Side-chain replacements in a minibinder against a DUF488 protein

The target, a DUF488 domain-containing protein from Pseudomonadota: MIATATGVYGNTEDEFFQKLLDEKITLFVDVRQRRGMRGRKYAFVNSNYLQNKLSELGIKYIHEKVLAPIDEIRVVQKKHDLISNQTKQARECLSDEFVSLYKEIILEKFDFQDFINRFNSEKIVFFCVEKNCLACHRSLIVNKLKEEYQQDGYFF

The starting minibinder, 92 residues long: QKITLKDYIVQMILDFIFEDLDEDDPEFIEKRKKLLEQGKRLSDDISDIRETAEAVYSVAKELGGLGDDDPDFDIDILVELIIRSYRELVKQ

Computed backbone of the complex, before any changes:
């Protein structure tokens, strides 16, 4: 299994879907708790449109909500962002508090071996919206798979 | 100046509602600005913390919306999380 991660901020619709094709992604794993973008600029990653578009391109889709940070974890990062006068689009890294809680509450409970067994032949992209993968929980997922489960991975 | 609990609740609710908003879209920049102004007025006009939060949430939902497949927030749970985070913030 090859485990990658990408975001959407800063991409046009054509750029976003073309990079998935260029990277030869076979399985799109949506790790957002909420799958709707407000406004028109990024509406192409809203769940219904996104699933239809991926199907047209021959890319499989799953929503792995269990890997999404719950609100108890999200409030921690929002507090940090507010204190530092930082927005989600401008964020360059996650706070240490968020990372610790996400690892403890989400990653330690997720059955990664079962996930790997189900999708062993896939090239996976873990998706959330943030521009920088290091500012998003998707980077923690890819790093866990790489470091503890010997799955090749990278960010794009 | 230090942020009050009411102002913190207003800002945090708006951040949860507009988390995935395009910050560069002029329509949503104006909506966020309007919501901050309305949130301050609601905070001034309503004394109860949870009533304030619910009013702000209702206005933010109407103007910004939620995603097409997303359930509403449980506002009671969300407010408790925000209050807890505020108490941690002010302990320093």
């Amino acid at each position: 299994m090859i485990a990658t991660a990408t975001g959407v901020y800063g991409n046009t619709e054509d750029e976003f879907f073309q990079k998935l094709l260029d990277e030869k992604i076979t399985l799109f794993v949506d790790v957002r708790q909420r799958r709707g973008m407000r406004g028109r600029k990024y509406a192409f990653v809203n769940s219904n449109y996104l699933q239809n578009k991926l199907s047209e391109l021959g890319i499989k889709y799953i929503h792995e909500k269990v890997l999404a940070p719950i609100d108890e974890i999200r409030v921690v990062q929002k507090k940090h962002d507010l204190i530092s006068n930082q927005t989600k689009q401008a964020r360059e890294c996650l706070s240490d508090e968020f990372v610790s809680l996400y690892k403890e509450i989400i990653l330690e409970k997720f059955d990664f071996q079962d996930f790997i067994n189900r999708f062993n032949s896939e090239k996976i992209v873990f998706f959330c919206v943030e521009k920088n993968c290091l500012a998003c929980h998707r980077s923690l997922i890819v790093n866990k798979l790489k470091e503890e489960y010997q799955q090749d991975g990278y960010f794009f | 100046q230090k942020i009050t609990l009411k102002d913190y609740i207003v800002q945090m609710i708006l951040d949860f509602i507009f988390e995935d908003l395009d910050e560069d879209d002029p329509e949503f920049i104006e909506k966020r600005k309007k919501l901050l102004e309305q949130g301050k007025r609601l905070s001034d006009d309503i004394s109860d913390i949870r009533e304030t939060a619910e009013a702000v949430y209702s206005v933010a939902k109407e103007l910004g919306g939620l995603g097409d497949d997303d359930p509403d927030f449980d506002i009671d749970i969300l407010v408790e999380l925000i209050i807890r985070s505020y108490r941690e913030l002010v302990k320093q």

The site has a helical part and a loop part. Along a target helix, hydrophobic Val75, Leu82 and Ile83 lie among charged Asp71, Glu72, Arg74, Lys78 and Lys79, and binder helices 1 and 4 rest on this surface. The target loops from Arg34 to Tyr42 and the stretch from Thr87 to Gln89 are rich in basic and polar side chains, and they meet the binder's acidic loops.

All structures here are predicted, and every outcome is calculated from them rather than measured. Each mutant is a variant of the working design, meaning the highest-ranked binder so far.

Tyr8Phe, in binder helix 1, is predicted to be strongly deleterious. Tyrosine lies against target Leu82, and phenylalanine keeps that contact while also reaching target Lys79. Elsewhere, binder Asp70 loses a hydrogen bond to the backbone of target Arg35. These small shifts do not explain why removing a hydroxyl costs so much. Tyrosine stays.

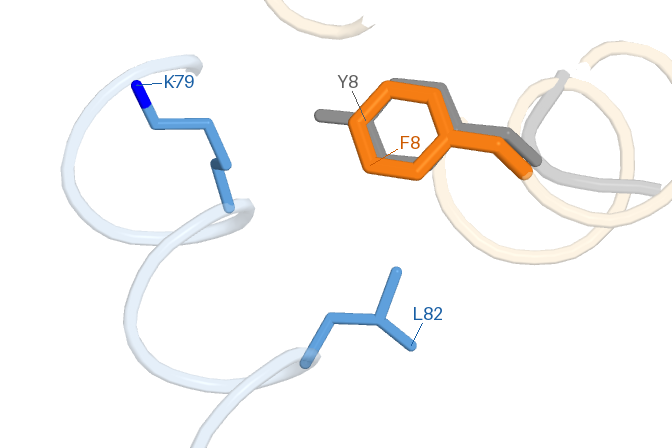
Tyr8Phe beside target Lys79 and Leu82, with the old side chain in gray, the new one in orange and target residues in blue. Only one of the repeated predictions is pictured each time, with dashes for its possible hydrogen bonds; a bond that most other predictions lack is treated as absent in the text.

Tyr8Val + Phe16Leu + Gly64Ala ranks far lower and is dropped. In the working design, binder Tyr8 touches target Leu82, binder Phe16 spreads over target Asp71, Arg74, Val75 and Lys78, and binder Gly64, in a loop, grazes target Arg38. The mutant cannot be placed reliably on the target. Smaller side chains may leave helix 1 poorly seated, but no one replacement can be blamed.

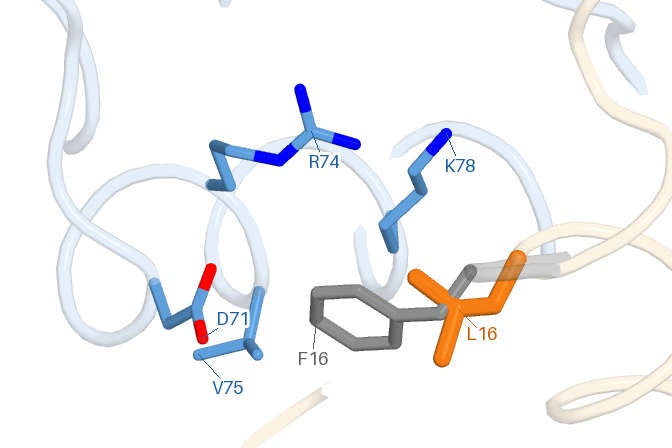
Phe16Leu with target Asp71, Arg74, Val75 and Lys78.

Phe16Tyr + Glu19Gly + Glu23Asp is heavily disfavored by the calculation and yields no dependable complex. Besides adding a hydroxyl to the ring that covers the target helix, it removes the salt bridges from binder Glu19 to target Arg74, Lys78 and Lys88, and shortens the side chain that hydrogen bonds to target Thr87. Lost charge pairing and a floppier loop are plausible causes.

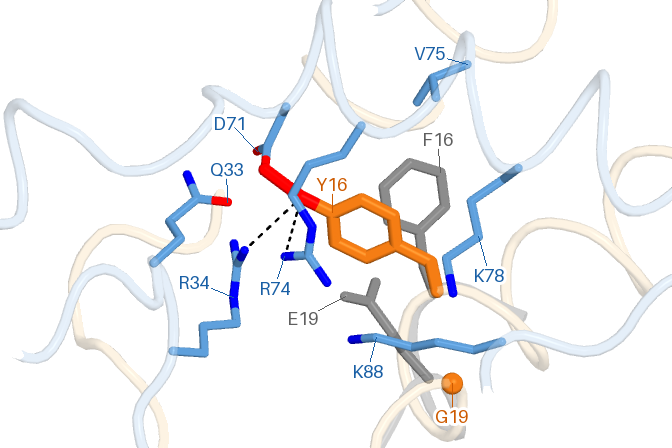
Phe16Tyr and Glu19Gly near target Arg34, Asp71, Arg74, Val75, Lys78 and Lys88.

Tyr8Gln + Leu81Asn also falls far below the working design, which is still the starting sequence. Binder Leu81, in helix 4, normally lies against target Asp71 and Glu72, while binder Tyr8 covers target Leu82. Polar amides probably make poor substitutes for these packing surfaces, though the mutant's position is too uncertain to show new contacts.

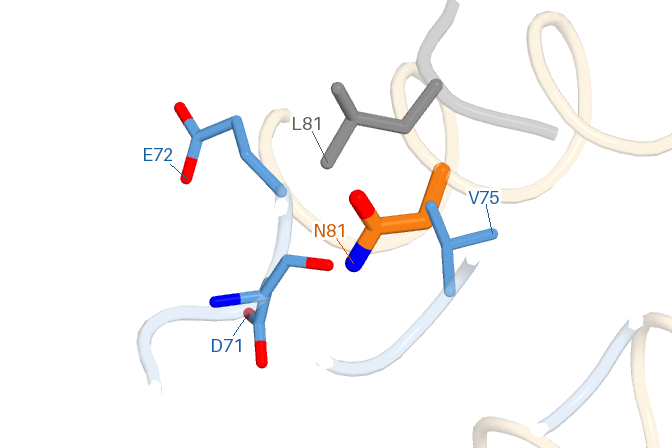
Leu81Asn overlaid on the earlier design's pose, with target Asp71, Glu72 and Val75.

Asp20Asn + Phe73Tyr is predicted to be beneficial and becomes the working design. Both positions are in binder loops. Asn20 stays against target Met37, trades the aspartate's salt bridge with target Lys88 for a hydrogen bond, and gains hydrogen bonds with the target backbone at Gly36 and Arg38. Binder Tyr73 keeps the ring's contact with target Arg34 and Asp71 and adds hydrogen bonds to target Arg34 and Arg74. Binder Asp24 also pairs with target Lys41. Adding polar bonds while retaining packing probably helps, although the shares of the two replacements cannot be separated.

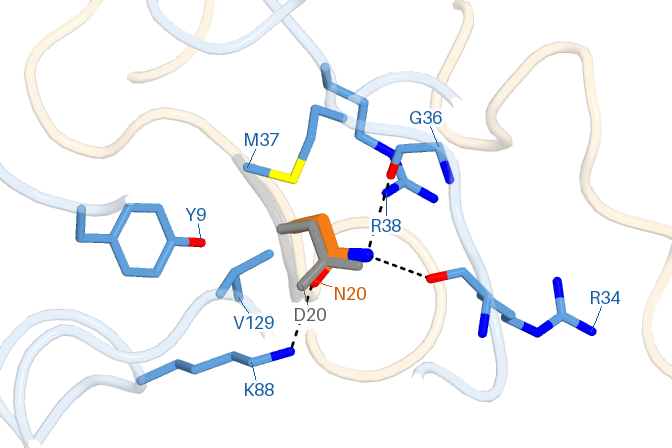
Asp20Asn among target residues including Gly36, Met37, Arg38 and Lys88.

Asp70Thr + Tyr73Glu ranks lower than this new working design. Binder Asp70 lies along target Arg34 and hydrogen bonds to the backbone of target Arg35 and Gly36, whereas threonine only skims that first arginine. Glutamate at binder position 73 gives up the tyrosine's contacts and brings a negative charge close to target Asp71. A new salt bridge from binder Asp69 to target Arg35 apparently does not compensate.

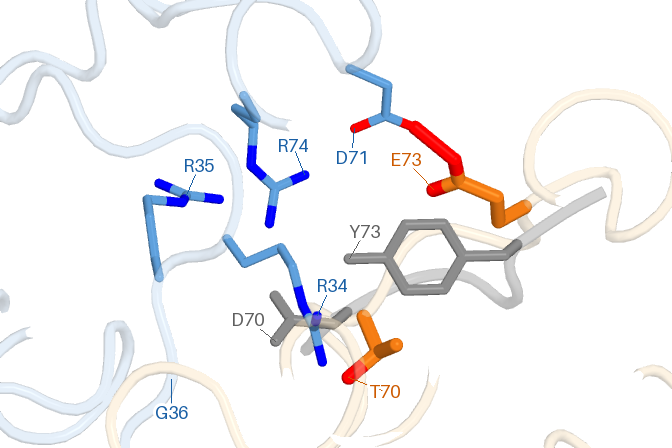
Asp70Thr and Tyr73Glu with target Arg34, Arg35, Gly36, Asp71 and Arg74.

For Asp69Leu + Leu81Met, the predicted effect is severely deleterious. Binder Asp69 sits in a loop at the fringe of target Ser47 and Asn48, and binder Leu81 meets target Asp71 and Glu72. No trustworthy arrangement emerges for the mutant, so it is unclear whether the more hydrophobic loop or the loss of leucine's branched shape matters more.

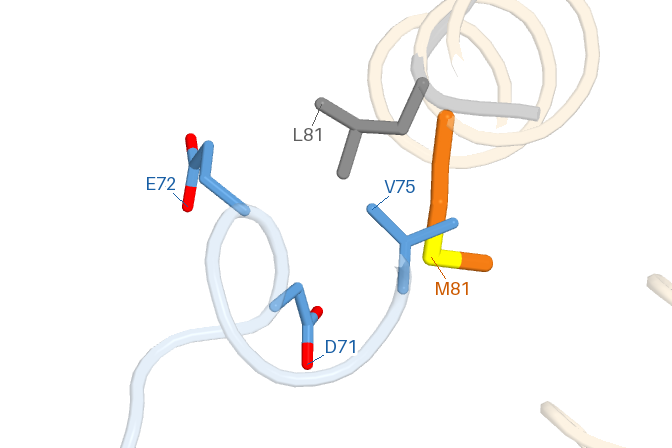
Leu81Met superimposed on the earlier design's pose, beside target Asp71, Glu72 and Val75.

Asn20Phe is predicted to be neutral, and asparagine is retained. The ring loses the hydrogen bonds to target Gly36 and Lys88 but nestles against target Met37, Lys88 and Val129, and the main-chain bond to target Arg38 survives. Packing seems able to stand in for polar bonding here.

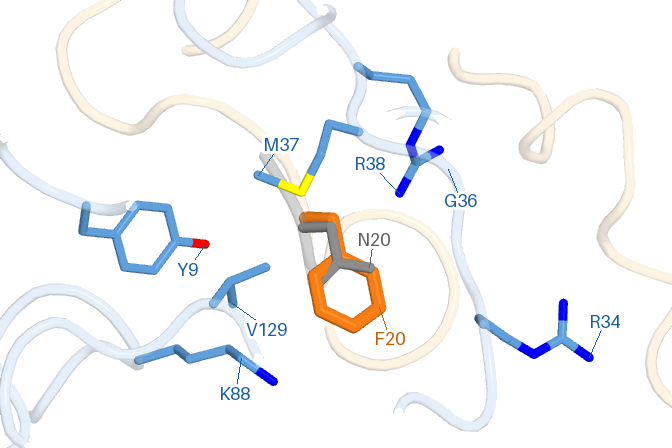
Asn20Phe with target residues including Gly36, Met37, Arg38, Lys88 and Val129.

Phe16Trp + Phe28Gln + Tyr73Glu is disfavored. Tryptophan keeps the phenylalanine's contacts and adds target Asp71 and Arg34, while glutamine, in binder helix 2, still touches target Arg38 and Gly39. Glutamate exchanges the tyrosine's packing and hydrogen bonds for a salt bridge to target Arg34, and binder Asp70 and Pro71 lose their hydrogen bonds to the same target loop. Both mutants containing Tyr73Glu rank lower, which suggests that the ring matters without isolating its effect.

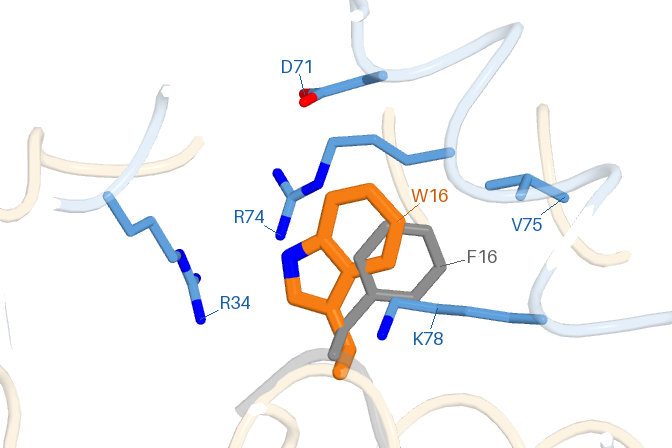
Phe16Trp with target Arg34, Asp71, Arg74, Val75 and Lys78.

Asp44Glu leaves the ranking essentially unchanged and is not adopted. Neither side chain at this position in binder helix 2 makes lasting contact with the target, and the charge is conserved, which fits the lack of effect.

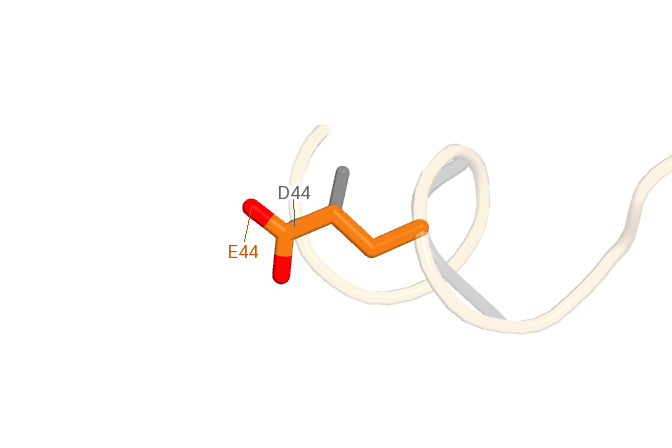
Asp44Glu, with no target residue near enough to be drawn.

With Ile17Leu + Glu19Pro + Gln92Leu, the design ranks far lower and has no well-defined position on the target. Beforehand, the backbone of binder Ile17 hydrogen bonds to target Arg38, binder Glu19 pairs with target Arg74, Lys78 and Lys88, and the binder's terminal Gln92 hardly reaches target Lys79. Proline is a reasonable suspect, since it removes the charge and constrains the backbone just after helix 1, but it is not tested alone.

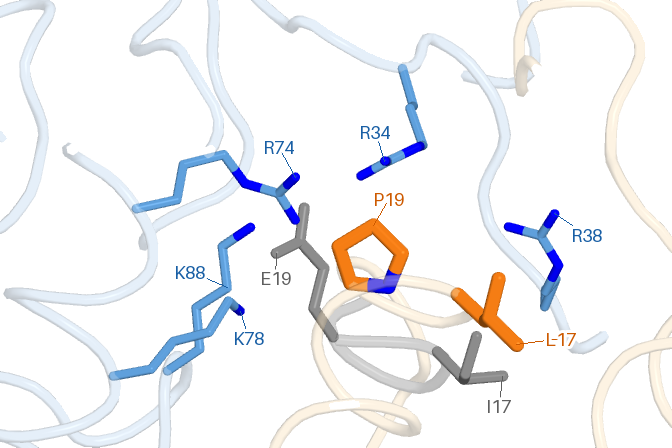
Ile17Leu and Glu19Pro with target Arg34, Arg38, Arg74, Lys78 and Lys88.

Asp22Tyr + Glu23Arg is strongly disfavored. In the working design, binder Asp22 shares a main-chain hydrogen bond with target Arg38 and leans on target Lys41, while binder Glu23 engages target Thr87 and Gln89. The mutant gives no credible complex. Replacing two acids with bulky residues, one of them positive, probably suits these basic surroundings poorly.

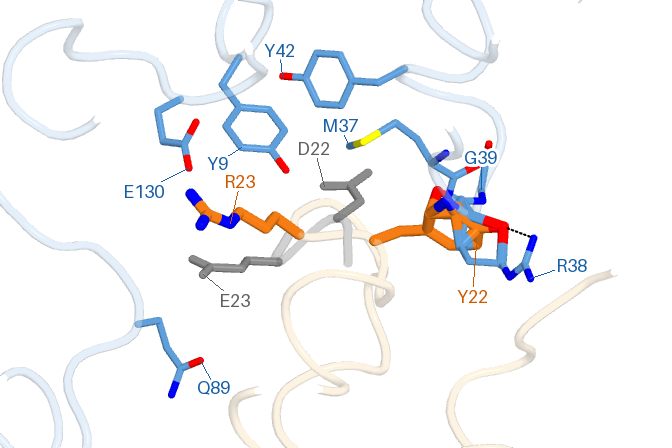
Asp22Tyr and Glu23Arg near target residues including Met37, Arg38, Tyr42 and Gln89.

Glu19Gln + Glu23Ser is predicted to be deleterious. Glutamine manages a hydrogen bond to target Arg74 where glutamate forms salt bridges with target Arg74, Lys78 and Lys88. Serine bonds to target Gln89 but no longer reaches target Thr87. Although binder Glu27 gains a salt bridge with target Arg40, neutral polar groups appear to be incomplete substitutes for this pair of acids.

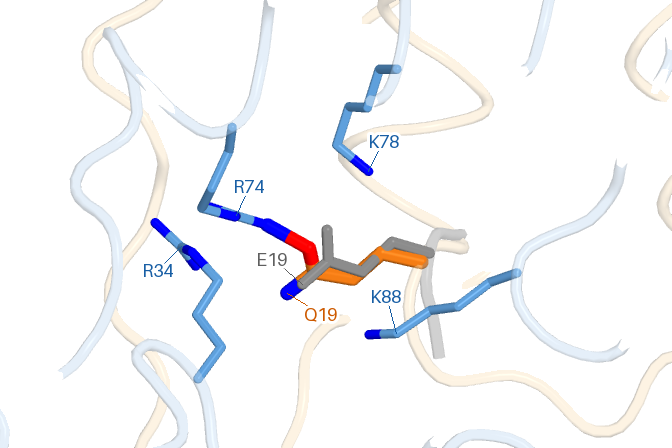
Glu19Gln with target Arg34, Arg74, Lys78 and Lys88.

Leu81Arg ranks far lower, and the calculation cannot settle on a placement for it. Arginine might look like a match for the leucine's acidic neighbors, target Asp71 and Glu72, but those residues also offer carbon surface for packing. Together with the mutants carrying asparagine or methionine here, the result suggests a need for leucine's compact hydrophobic shape, either at the interface or within the binder's fold.

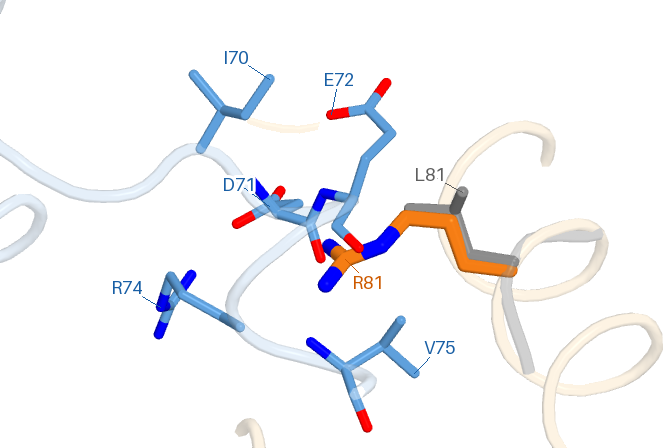
Leu81Arg laid over the earlier design's pose, with target Ile70, Asp71, Glu72, Arg74 and Val75.

Asp15Met is favored by the calculation and joins Asp20Asn + Phe73Tyr in the working design. The aspartate, in binder helix 1, forms a salt bridge with target Lys78. Methionine forfeits that bridge, keeps the packing and backbone hydrogen bond to the lysine, and extends onto target Asp81 and Leu82. The gain probably comes from broader nonpolar contact, and perhaps from removing an acid near target Asp81. It comes despite the loss of the pairing between binder Asp24 and target Lys41.

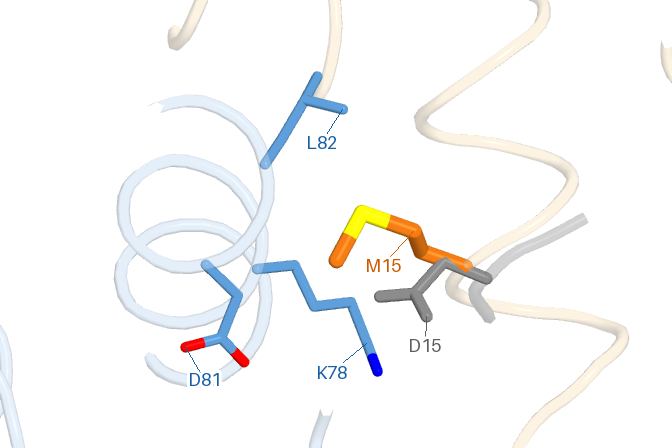
Asp15Met with target Lys78, Asp81 and Leu82.

Tyr8Glu + Leu21Ile + Leu89Met ranks far below the updated working design. Binder Tyr8 covers target Lys79 and Leu82, whereas glutamate only brushes the latter. In helix 4, methionine loses the leucine's contact with target Ile83. Isoleucine keeps a backbone hydrogen bond to target Tyr9 and adds contact with target Arg38, which binder Phe28 lets go. Uncovering the hydrophobic end of the target helix is a plausible cause of the drop.

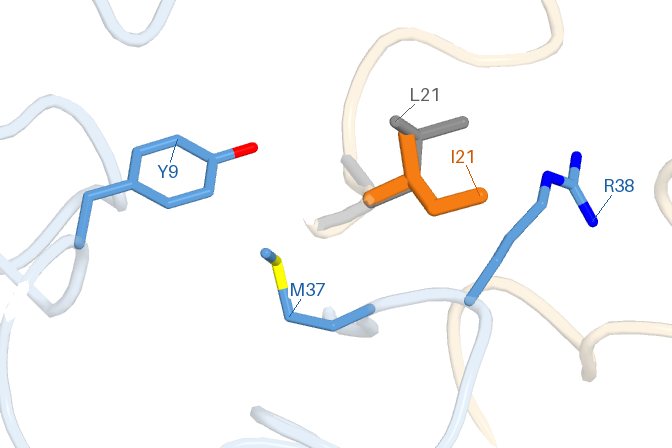
Leu21Ile with target Tyr9, Met37 and Arg38.

Glu23Pro is predicted to be deleterious, so glutamate stays. Proline still touches target Gln89, but it loses the glutamate's hydrogen bonds to that residue and its hold on target Thr87. This single replacement supports the idea that the binder loop needs a long polar side chain here.

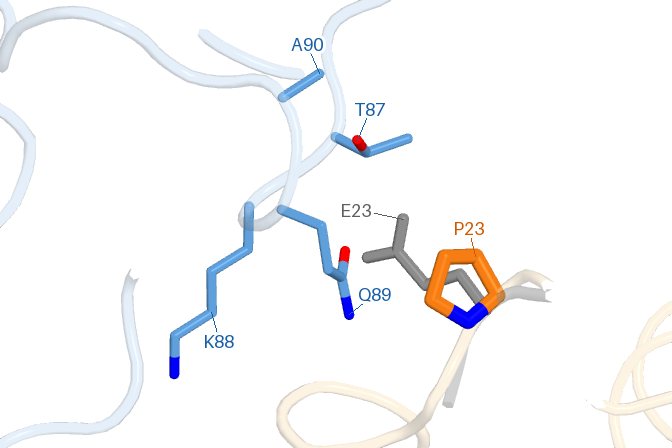
Glu23Pro with target Thr87, Lys88, Gln89 and Ala90.

Phe16Met + Leu21Ala + Ser43Ala ranks higher and is carried forward. Methionine covers target Arg74, Val75 and Lys78, as phenylalanine does. Binder Ala21 rests on target Arg38 in place of the leucine's backbone bond to target Tyr9, and binder position 43 has no persistent contact before or after. Binder Asp22 gains hydrogen bonds with target Arg38 and Gln89, while binder Met15 and Ile17 lose backbone bonds to the target. The loop may settle more comfortably, but the contacts are mixed and no single replacement can be credited.

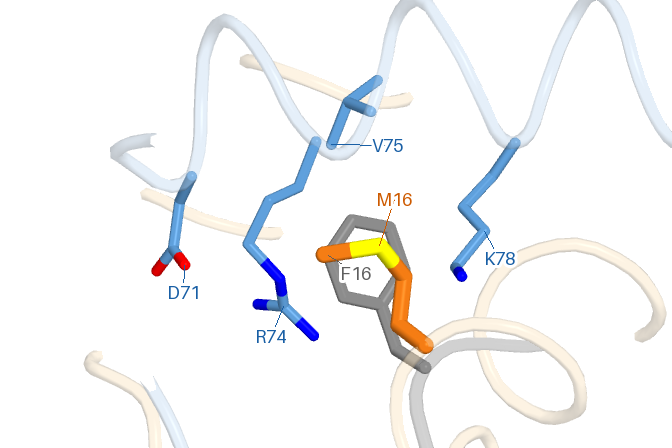
Phe16Met with target Asp71, Arg74, Val75 and Lys78.

The best design overall carries Asp15Met + Phe16Met + Asp20Asn + Leu21Ala + Ser43Ala + Phe73Tyr. It ranks far above the start, and its interface is predicted with confidence.

Its sequence: QKITLKDYIVQMILMMIFENADEDDPEFIEKRKKLLEQGKRLADDISDIRETAEAVYSVAKELGGLGDDDPDYDIDILVELIIRSYRELVKQ

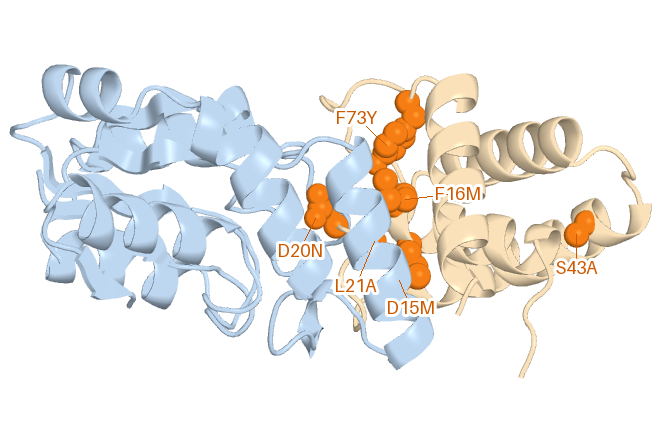
The final complex, with the target in pale blue, the binder in pale orange and the side chains that differ from the start as orange spheres.

Against the target helix, the predictions favor hydrophobic cover, even where the target's side chains are charged. Binder Tyr8, Met12, Met15 and Met16 cover the stretch from target Arg74 to Leu82, binder Leu81 meets target Asp71, Glu72 and Val75, and binder Leu89 meets target Ile83. Methionine at binder position 15 is the only gain isolated by a single replacement. Binder Tyr8 and Leu81 are best left alone, since every mutant that alters either ranks far lower.

In the binder's loops, the predictions favor acids and hydrogen bonding groups: Glu19 for target Arg74, Lys78 and Lys88, Glu23 for target Thr87 and Gln89, and Asp70 for the target backbone at Arg35 and Gly36. Binder position 73 does well with a ring that can also hydrogen bond, position 20 accepts asparagine or phenylalanine, and alanine suffices at position 21, though much of this evidence comes from combined replacements. The calculations argue against proline or loss of charge at binder positions 19 and 23, and against giving up a well-packed ring or leucine for a charged side chain merely because an opposite charge lies nearby.